Antibody Fv variants against a Cytophagales ParE toxin

Target sequence: MIYSIKLLPEARFDIKKIMEWYNEEKPGLGKGFYLALKSRLDYIRRYPLHFQVSYRDVRSILLEKFPYQVHYRIEETEGLIVVLAITHTSRDPRVWKSKT

Starting Fv: VH: QVQLVQSGAEVKKPGASVKVSCKASGYTFTYDESHWVRQAPGQGLEWMGYIITNSGDTKYAQNFQDRVTMTRDTSISTAYMELSRLRSDDTAVYYCARFNVNSSNIGLEYWGQGTTVTVSS VL: DIVMSQSPSSLSASVGDRVTITCKSSQSRSYYSVFDNIRAWYQQKPGKSPKLLIYWADERISGVPDRFSGSGSGTDFTLTISSLQPEDFATYYCQQDSGTYTFGQGTKLEIK

Folding the sequences together gives this model.
């Protein structure tokens, strides 16, 4: 079974903010971040239980080539992965834990 | 400001090939997706594929997989779409399109003027 | 491939009317888009290239009038024009990005 992705409003905001930040560094780099995120989300759609739980029932996965991680919860009965937040790897973990 | 300027109209016979060019100006970034979309007379938009300008990697729509080739020349900021084994139902306006690399918008914001390709015997 | 179905395919309306155009993706659990929130809407006038209006399902491109609004989630997305103006008579397309790009078949909005 392949899971569906749901982005919470806060996660959608995280994506847009990160893309804007990368585009200020180098035009088009935000698209590079977006494609890396899509690739990682497609992986966890297919293998939702592959990665360990990092806090309560929240799982985290790193992006390739970008210092960001995706925090998500699995809703098994709905076949749904709920993306809670996307944070920089050096960010204080309290930032994303409060969104749970 | 980004501009996409396409090559001029083409008239082809069935079985021939056509190669449409799309030159970008006002654009300095090396990573981008150059998309191709066609529109037959009185019909809707049909996505054909894209090429990533810096790597040359391509993704094609399944309906065109065996007939389309997309290439680019980064030295002149130009993308190309070649469609082979033309049929009369390939008669269409062919557009190139790109997203705005300076924003978080992921839609196709920039479009060329279109190239009319007519396939008739 | 994900198929995008628009309804209605054509619509006659008067200046000042409120209109709603619906876009639905083909539905199998195995074929849902990675980003269900990622829908775009385009406007096209005869003889012109398409113009992007809305992305992220509900965010207007800068310069697009606020009478245009997008909404929806999952498989169902809508474009609403709250009070039609003469310049709004055009064909409208929805689009999704699931690794490939798919357009709806279009909705032609005509003046009554």
């Amino acid at each position: 079974m392949i899971y569906s992705i749901k982005l919470l409003p806060e996660a959608r905001f995280d994506i847009k903010k990160i893309m804007e930040w990368y585009n200020e560094e180098k035009p088009g780099l935000g698209k590079g971040f977006y494609l890396a995120l899509k690739s990682r989300l497609d992986y966890i759609r297919r293998y939702p239980l592959h990665f360990q739980v990092s806090y309560r029932d929240v799982r985290s996965i790193l992006l390739e080539k970008f210092p960001y991680q995706v925090h998500y919860r699995i809703e098994e009965t709905e076949g749904l992965i709920v993306v809670l937040a996307i944070t920089h790897t050096s960010r204080d973990p309290r930032v994303w834990k409060s969104k749970t | 400001q980004v501009q996409l300027v396409q090559s001029g109209a083409e008239v082809k016979k069935p079985g021939a090939s056509v190669k449409v060019s799309c030159k970008a100006s006002g654009y300095t970034f090396t990573y981008d997706e150059s998309h191709w979309v066609r529109q037959a007379p009185g019909q809707g938009l049909e996505w054909m594929g894209y090429i990533i300008t810096n790597s040359g990697d391509t993704k094609y729509a399944q309906n065109f997989q065996d007939r389309v080739t997309m290439t680019r020349d980064t030295s002149i900021s130009t993308a190309y779409m070649e469609l082979s084994r033309l049929r009369s139902d390939d008669t269409a306006v062919y557009y190139c399109a790109r997203f705005n690399v300076n924003s978080s918008n992921i839609g196709l914001e920039y479009w060329g003027q279109g190239t009319t390709v007519t396939v008739s015997s | 491939d994900i198929v995008m179905s628009q309804s209605p395919s054509s619509l006659s309306a008067s200046v000042g009317d409120r209109v709603t155009i619906t876009c639905k993706s083909s539905q199998s659990r195995s074929y849902y888009s990675v980003f269900d929130n990622i829908r775009a809407w385009y406007q096209q006038k005869p003889g012109k290239s398409p113009k992007l209006l809305i992305y992220w399902a509900d965010e207007r491109i800068s310069g697009v009038p606020d009478r245009f609004s997008g909404s929806g989630s999952g498989t169902d997305f809508t474009l609403t024009i709250s009070s039609l103006q003469p310049e709004d008579f055009a064909t409208y397309y929805c689009q999704q990005d699931s690794g490939t790009y798919t357009f709806g078949q279009g909705t032609k909005l005509e003046i009554k």

The target was ParE, the toxin of the type II toxin-antitoxin system parDE. All structures and effects on binding were computational predictions, with nothing measured. Binder residues are labelled heavy or light, and numbering is sequential along each chain rather than by an antibody scheme.

In the starting complex, the heavy chain covered target K16, M19, N23 and K31 and the loop at P27 and G28. CDR-L1 lay against a largely hydrophobic patch of target L7, Y34, L37, K38 and L41, while CDR-L2 met target R12, I15 and K16. Each variant was made from the template, the best design up to that point, and compared with it.

1. Heavy S103H changed a serine whose backbone hydrogen-bonded to target N23, and light W56E replaced a ring resting on target R12, I15 and K16. The prediction was a weaker interface, and the template stayed. Neither new residue could be placed reliably. Glutamate may have been a poor substitute for the broad tryptophan surface, even beside positive charges, but the edits were not separated.

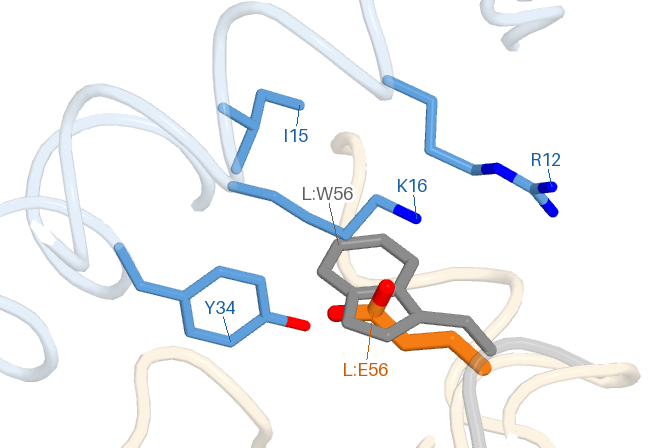
Light W56E overlaid on the template's pose, with the old side chain gray, the new one orange, and target R12, I15, K16 and Y34 blue. In every panel, a dashed line is a polar contact in that particular model; the text counts only contacts that most of the models share.

2. Light F35L shrank the residue covering target L7, Y34, L37, K38 and L41, and light G99K replaced a glycine grazing target K38. For this pair, predicted binding was looser, and both were dropped. The pose was uncertain. Leucine may have covered the patch less well, or the new lysine may have repelled target K38.

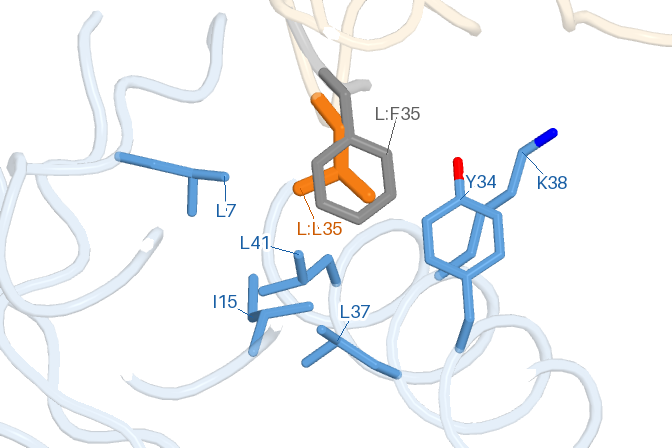
Light F35L with target L7, Y34, L37, K38 and L41.

3. Heavy T53L, at a position without lasting contact, came with heavy V101G, beside target N23, P27 and G28, and light F35D, on the hydrophobic patch. This binder was predicted to engage about as tightly as the template, which stayed. The glycine kept the backbone hydrogen bond with target G28, the leucine made no stable contact, and the aspartate only skimmed target I5 and L7. The contacts did not explain why losing so much packing cost so little.

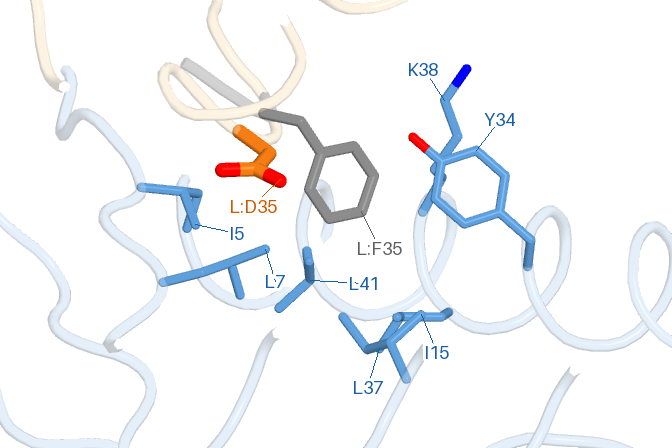
Light F35D with target I5, L7, Y34, K38 and L41.

4. Heavy I106W enlarged a CDR-H3 residue that leaned on target Y34. Modelling said this weakened the interface, so it was discarded. No dependable pose emerged. Tryptophan was probably too bulky for the space against this helix.

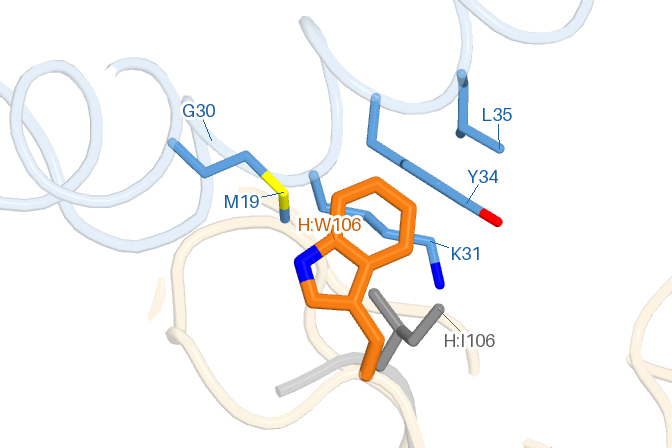
Heavy I106W overlaid on the template's pose, with target M19, K31, Y34 and L35.

5. Heavy S103Q and light Y32D changed residues whose backbones bonded to target N23 and R45, respectively, and light D58Q replaced the salt-bridge partner of target R12. With these edits, computed binding was looser, and none was kept. The new contacts were unresolved. Losing the charge pair was a plausible cause, though either other edit could have contributed.

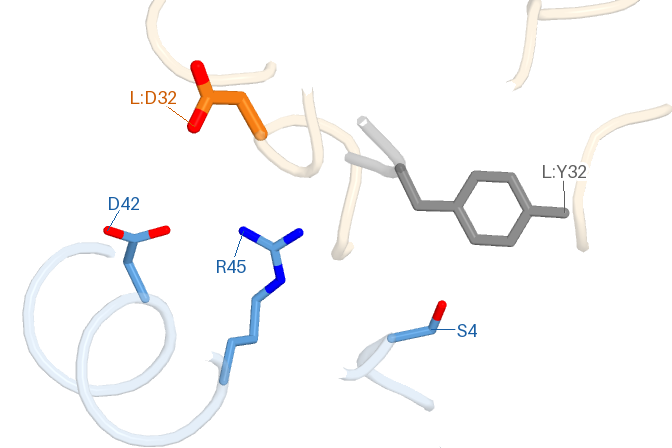
Light Y32D overlaid on the template's pose, with target S4, D42 and R45.

6. Heavy S104Y replaced a CDR-H3 serine tucked against target K16 and M19. The tyrosine-bearing binder was expected to engage less tightly than the template and was set aside. Its placement was uncertain, but a large ring likely fitted poorly where the loop ran close to the helix.

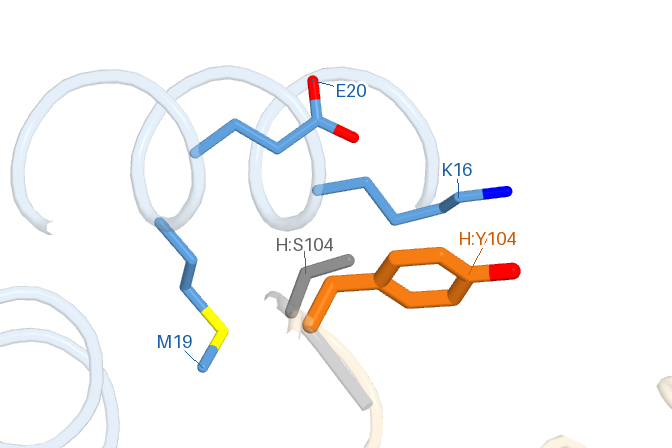
Heavy S104Y with target K16, M19 and E20.

7. In CDR-L1, light Y31G removed a ring with no persistent contact, and light V34I enlarged a residue touching target I5, D42 and R45. Modelling indicated a stronger interface, and this became the template. The isoleucine touched target I5 and R45. Backbone hydrogen bonds appeared from light D36 to target I5 and from heavy N100 and S103 to target K31. Glycine's flexibility or isoleucine's extra bulk may have helped the loops settle differently.

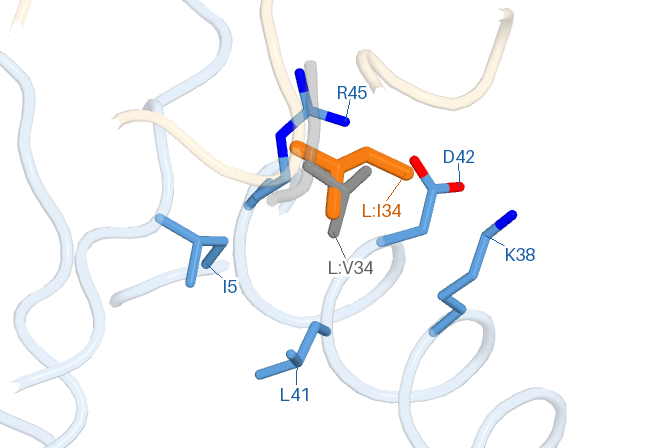
Light V34I with target I5, L41, D42 and R45.

8. Heavy N102D put a charge on a CDR-H3 residue that only brushed target N23 and P27. For this edit, the prediction was looser binding, and asparagine stayed. No pose was reliable, and the slight original contacts offered no clear explanation.

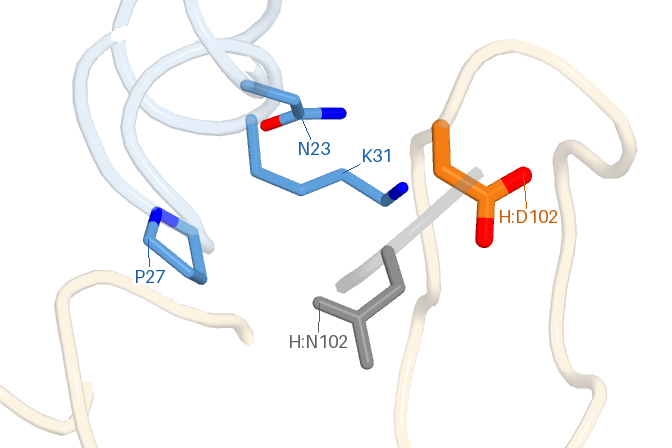
Heavy N102D overlaid on the template's pose, with target N23, P27 and K31.

9. Heavy V101K changed the backbone partner of target G28, light W56Y the ring on target R12, I15 and K16, and light Y101S a residue just reaching target K38. This binder was predicted to engage far less tightly than the template and was dropped. Its contacts could not be assigned. As in variant 1, losing tryptophan was a likely but unisolated cause.

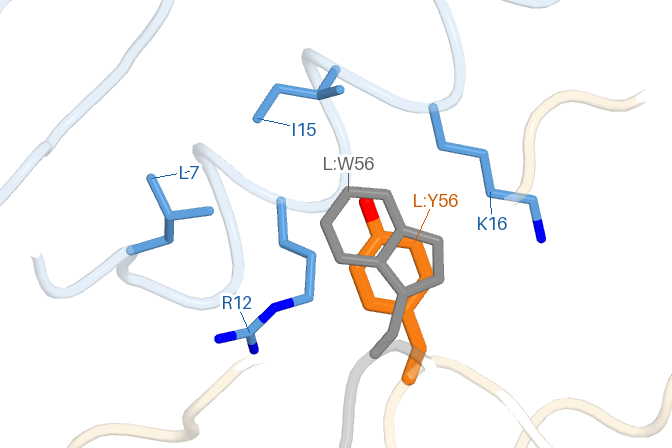
Light W56Y with target L7, R12, I15 and K16.

10. Heavy I106L moved the branch of a side chain nestled among target M19, K31 and Y34. The modelled interface weakened, and the template stayed. Leucine kept the same neighbours, but heavy N100 lost its bond to target K31, and heavy E33 left target L35 and K38 for a salt bridge with K31. The altered shape may have unsettled nearby contacts in this template.

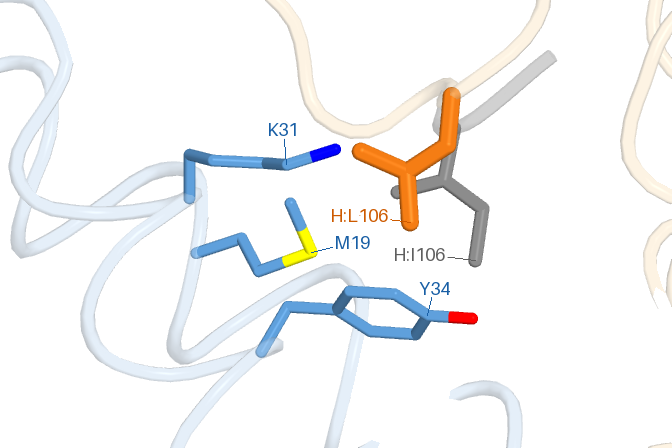
Heavy I106L with target M19, K31 and Y34.

11. Light S33E changed a residue skirting target Y3, S4, I5 and R45. Light D36Y changed one that touched target K6 and paired its backbone with target I5. For this combination, predicted binding loosened, and neither was retained. The glutamate remained peripheral, the tyrosine held no lasting contact, and light I34 and F35 lost some packing. The loop had probably slipped from the target strand.

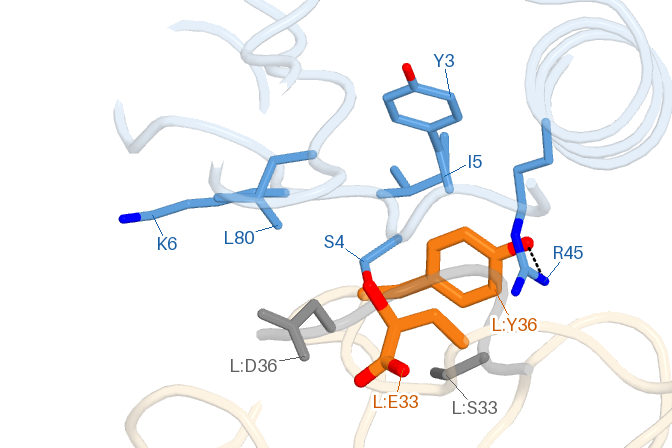
Light S33E and D36Y with target Y3, S4, I5, K6 and R45.

12. Light Y32Q replaced a ring lying against target I2 and R45. The glutamine-bearing binder was predicted to engage more tightly and became the template. Glutamine made no consistent contact, and light F35 and D97 lost contacts with target Y34, so the contacts left the gain unexplained.

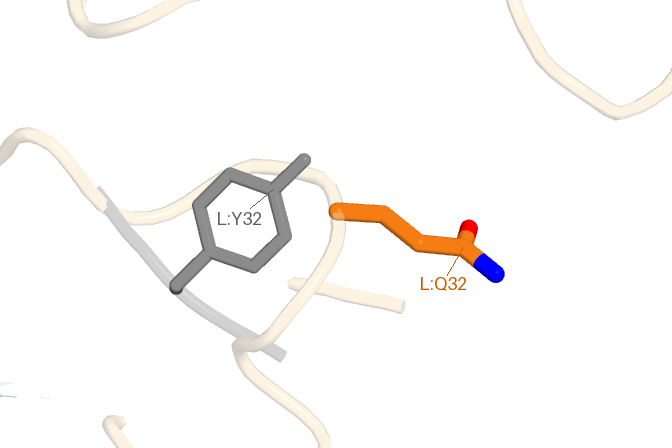
Light Y32Q, with the old binder overlaid on the new pose and no target residue near enough to draw.

13. Heavy V101G changed a residue now only grazing target N23, G28 and K31. It came with heavy I106L, against target M19, K31 and Y34, and light F35D, against target I5 and L41. Modelling said the set strengthened the interface, and it was carried forward. The pose shifted. The glycine bonded to the backbone of target G28, the leucine kept its neighbours, and the aspartate formed a hydrogen bond with target Y34 and a salt bridge with K38. Each edit had appeared earlier without a gain, so the benefit likely depended on their combination or on the remodelled CDR-L1.

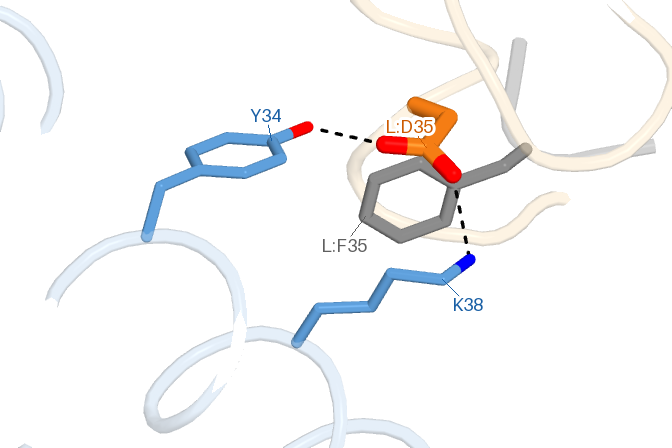
Light F35D with target Y34 and K38, the old binder overlaid on the new pose.

14. Heavy G101R changed the backbone partner of target G28, light S30G a residue whose backbone bonded to target R45, and light N37Y one bonded to the backbone of target I5 and L7. With these edits, computed binding was tighter, giving a new template. The arginine kept the bond to target G28, lay along P27 and G28, and added a backbone bond to N23. The tyrosine held target L7, while the glycine lost its bond. Broader packing by either large side chain might explain the gain.

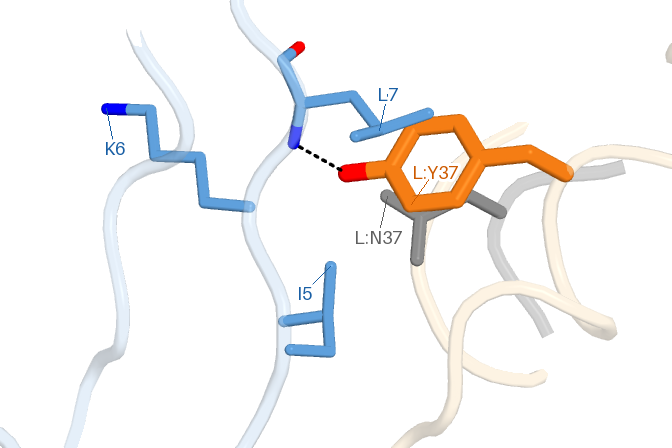
Light N37Y with target I5, K6 and L7.

15. Light S33Y enlarged a residue in faint contact with target I5, K38, D42 and R45. Light D35F removed the acid bonded to target Y34 and K38, and light I38M altered another neighbour of target Y34. This binder was expected to engage far less tightly than the template and was discarded. No trustworthy pose emerged. Restoring phenylalanine gave up a salt bridge and may no longer have suited the shifted loop, although its effect was not isolated.

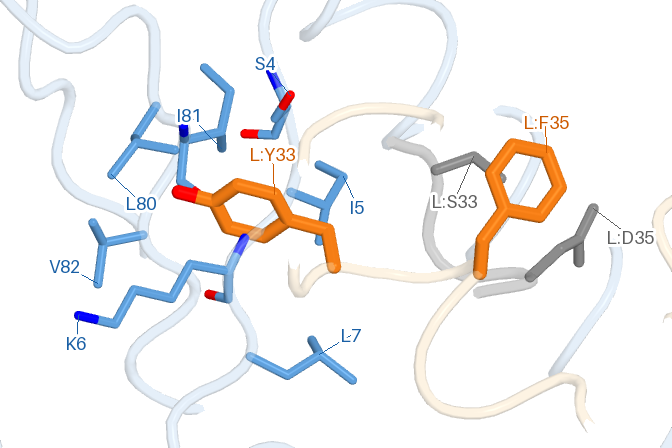
Light D35F and S33Y overlaid on the template's pose, with target S4, I5, K6, L7 and L80.

16. Heavy S104Y again replaced the serine against target K16 and M19. The modelled interface was much weaker, and serine stayed. Tyrosine touched target K16 and E20 but not M19. Heavy T30 lost packing with target K26 and P27, as did light W56 with target R12. The ring probably pushed neighbouring loops away.

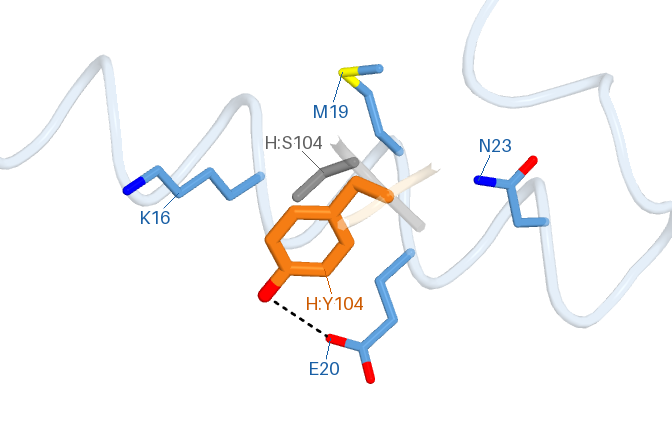
Heavy S104Y with target K16, M19, E20 and N23.

17. Heavy R101G removed the side chain along target P27 and G28. Heavy N102S changed a marginal contact with target N23 and P27, and light G30S one with target I2 and R45. For this set, predicted binding was about the same, and the template stayed. The glycine retained the bond to target G28, light S30 regained its bond to target R45, and light D97 formed a salt bridge with target K31. These may have offset the lost packing. Because two edits of variant 14 were undone, light Y37 became the likelier source of that gain.

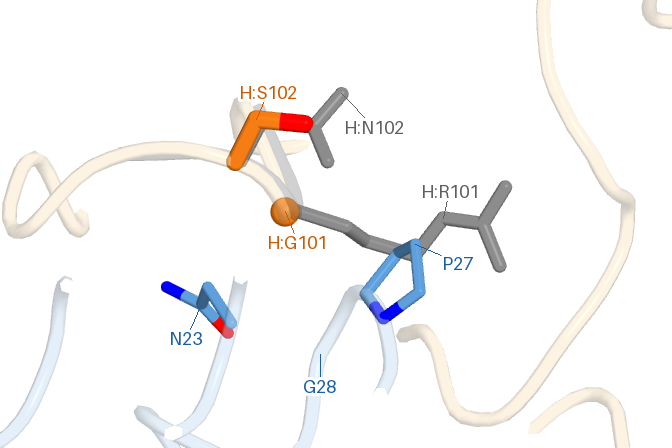
Heavy R101G and N102S with target N23, P27 and G28.

18. Heavy F99E replaced a ring against target K31, light G30E a glycine brushing target I2 and R45, and light A57I a residue without stable contact. This binder was predicted to engage about as tightly as the template and was not adopted. Heavy E99 formed a salt bridge with target K31 and light E30 with target R46, while light I57 stayed uninvolved. Heavy T30 lost its hold on target K26 and P27. That loss, or the cost of stripping water from the charges, may have cancelled any benefit.

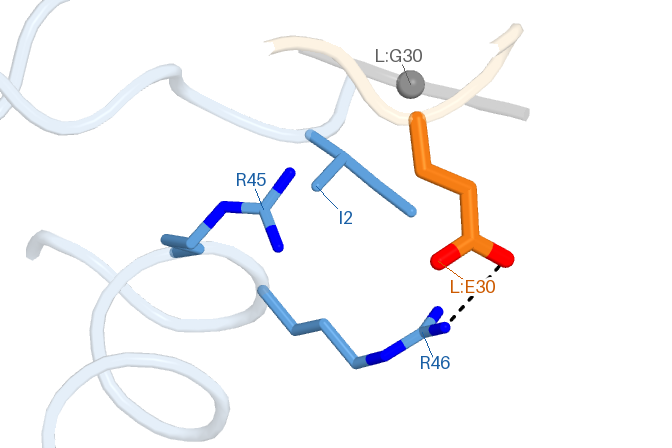
Light G30E with target I2, R45 and R46.

The best design was variant 14, predicted to bind far better than the start and with a confidently modelled interface. It carried heavy V101R and I106L, and light S30G, Y31G, Y32Q, V34I, F35D and N37Y.

Final Fv: VH: QVQLVQSGAEVKKPGASVKVSCKASGYTFTYDESHWVRQAPGQGLEWMGYIITNSGDTKYAQNFQDRVTMTRDTSISTAYMELSRLRSDDTAVYYCARFNRNSSNLGLEYWGQGTTVTVSS VL: DIVMSQSPSSLSASVGDRVTITCKSSQSRGGQSIDDYIRAWYQQKPGKSPKLLIYWADERISGVPDRFSGSGSGTDFTLTISSLQPEDFATYYCQQDSGTYTFGQGTKLEIK

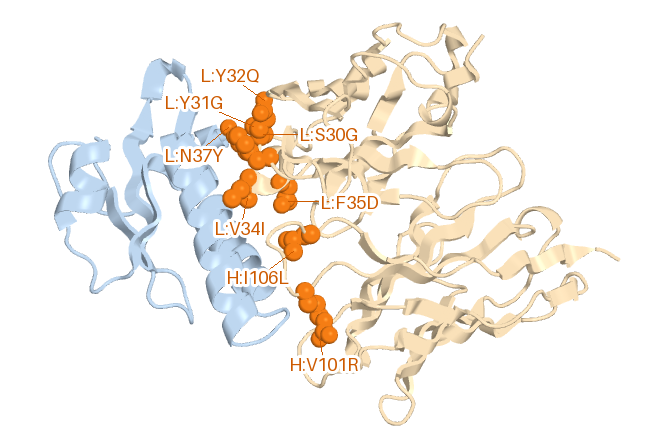
The final complex, with the target pale blue, the binder pale orange and side chains that differ from the start as orange spheres.

The predictions favored a CDR-L1 combining hydrophobic cover with specific polar bonds. Light I34 ended on the patch of target L7, Y34, L37, K38 and L41 first occupied by light F35, while an acid at light 35 paired with target Y34 and K38. Light G31 and Q32, in place of tyrosines, made backbone bonds to target R45, and light Q32 and Y37 held the target strand from S4 to L7. In CDR-L2, every template kept light W56 across target R12, I15 and K16, and the final design retained the salt bridges from light D58 and E59.

On the heavy chain, the predictions favored a small residue at 104 and a medium aliphatic one at 106, with the choice of isoleucine or leucine depending on context. Heavy Y31, E33 and F99 surrounded target K31, and either glycine or arginine at heavy 101 supplied the backbone bond to target G28. The predictions disfavored large rings at heavy 104 and 106, aspartate at heavy 102, and the combinations that replaced light W56. Extra salt bridges to this basic surface did not guarantee tighter predicted binding.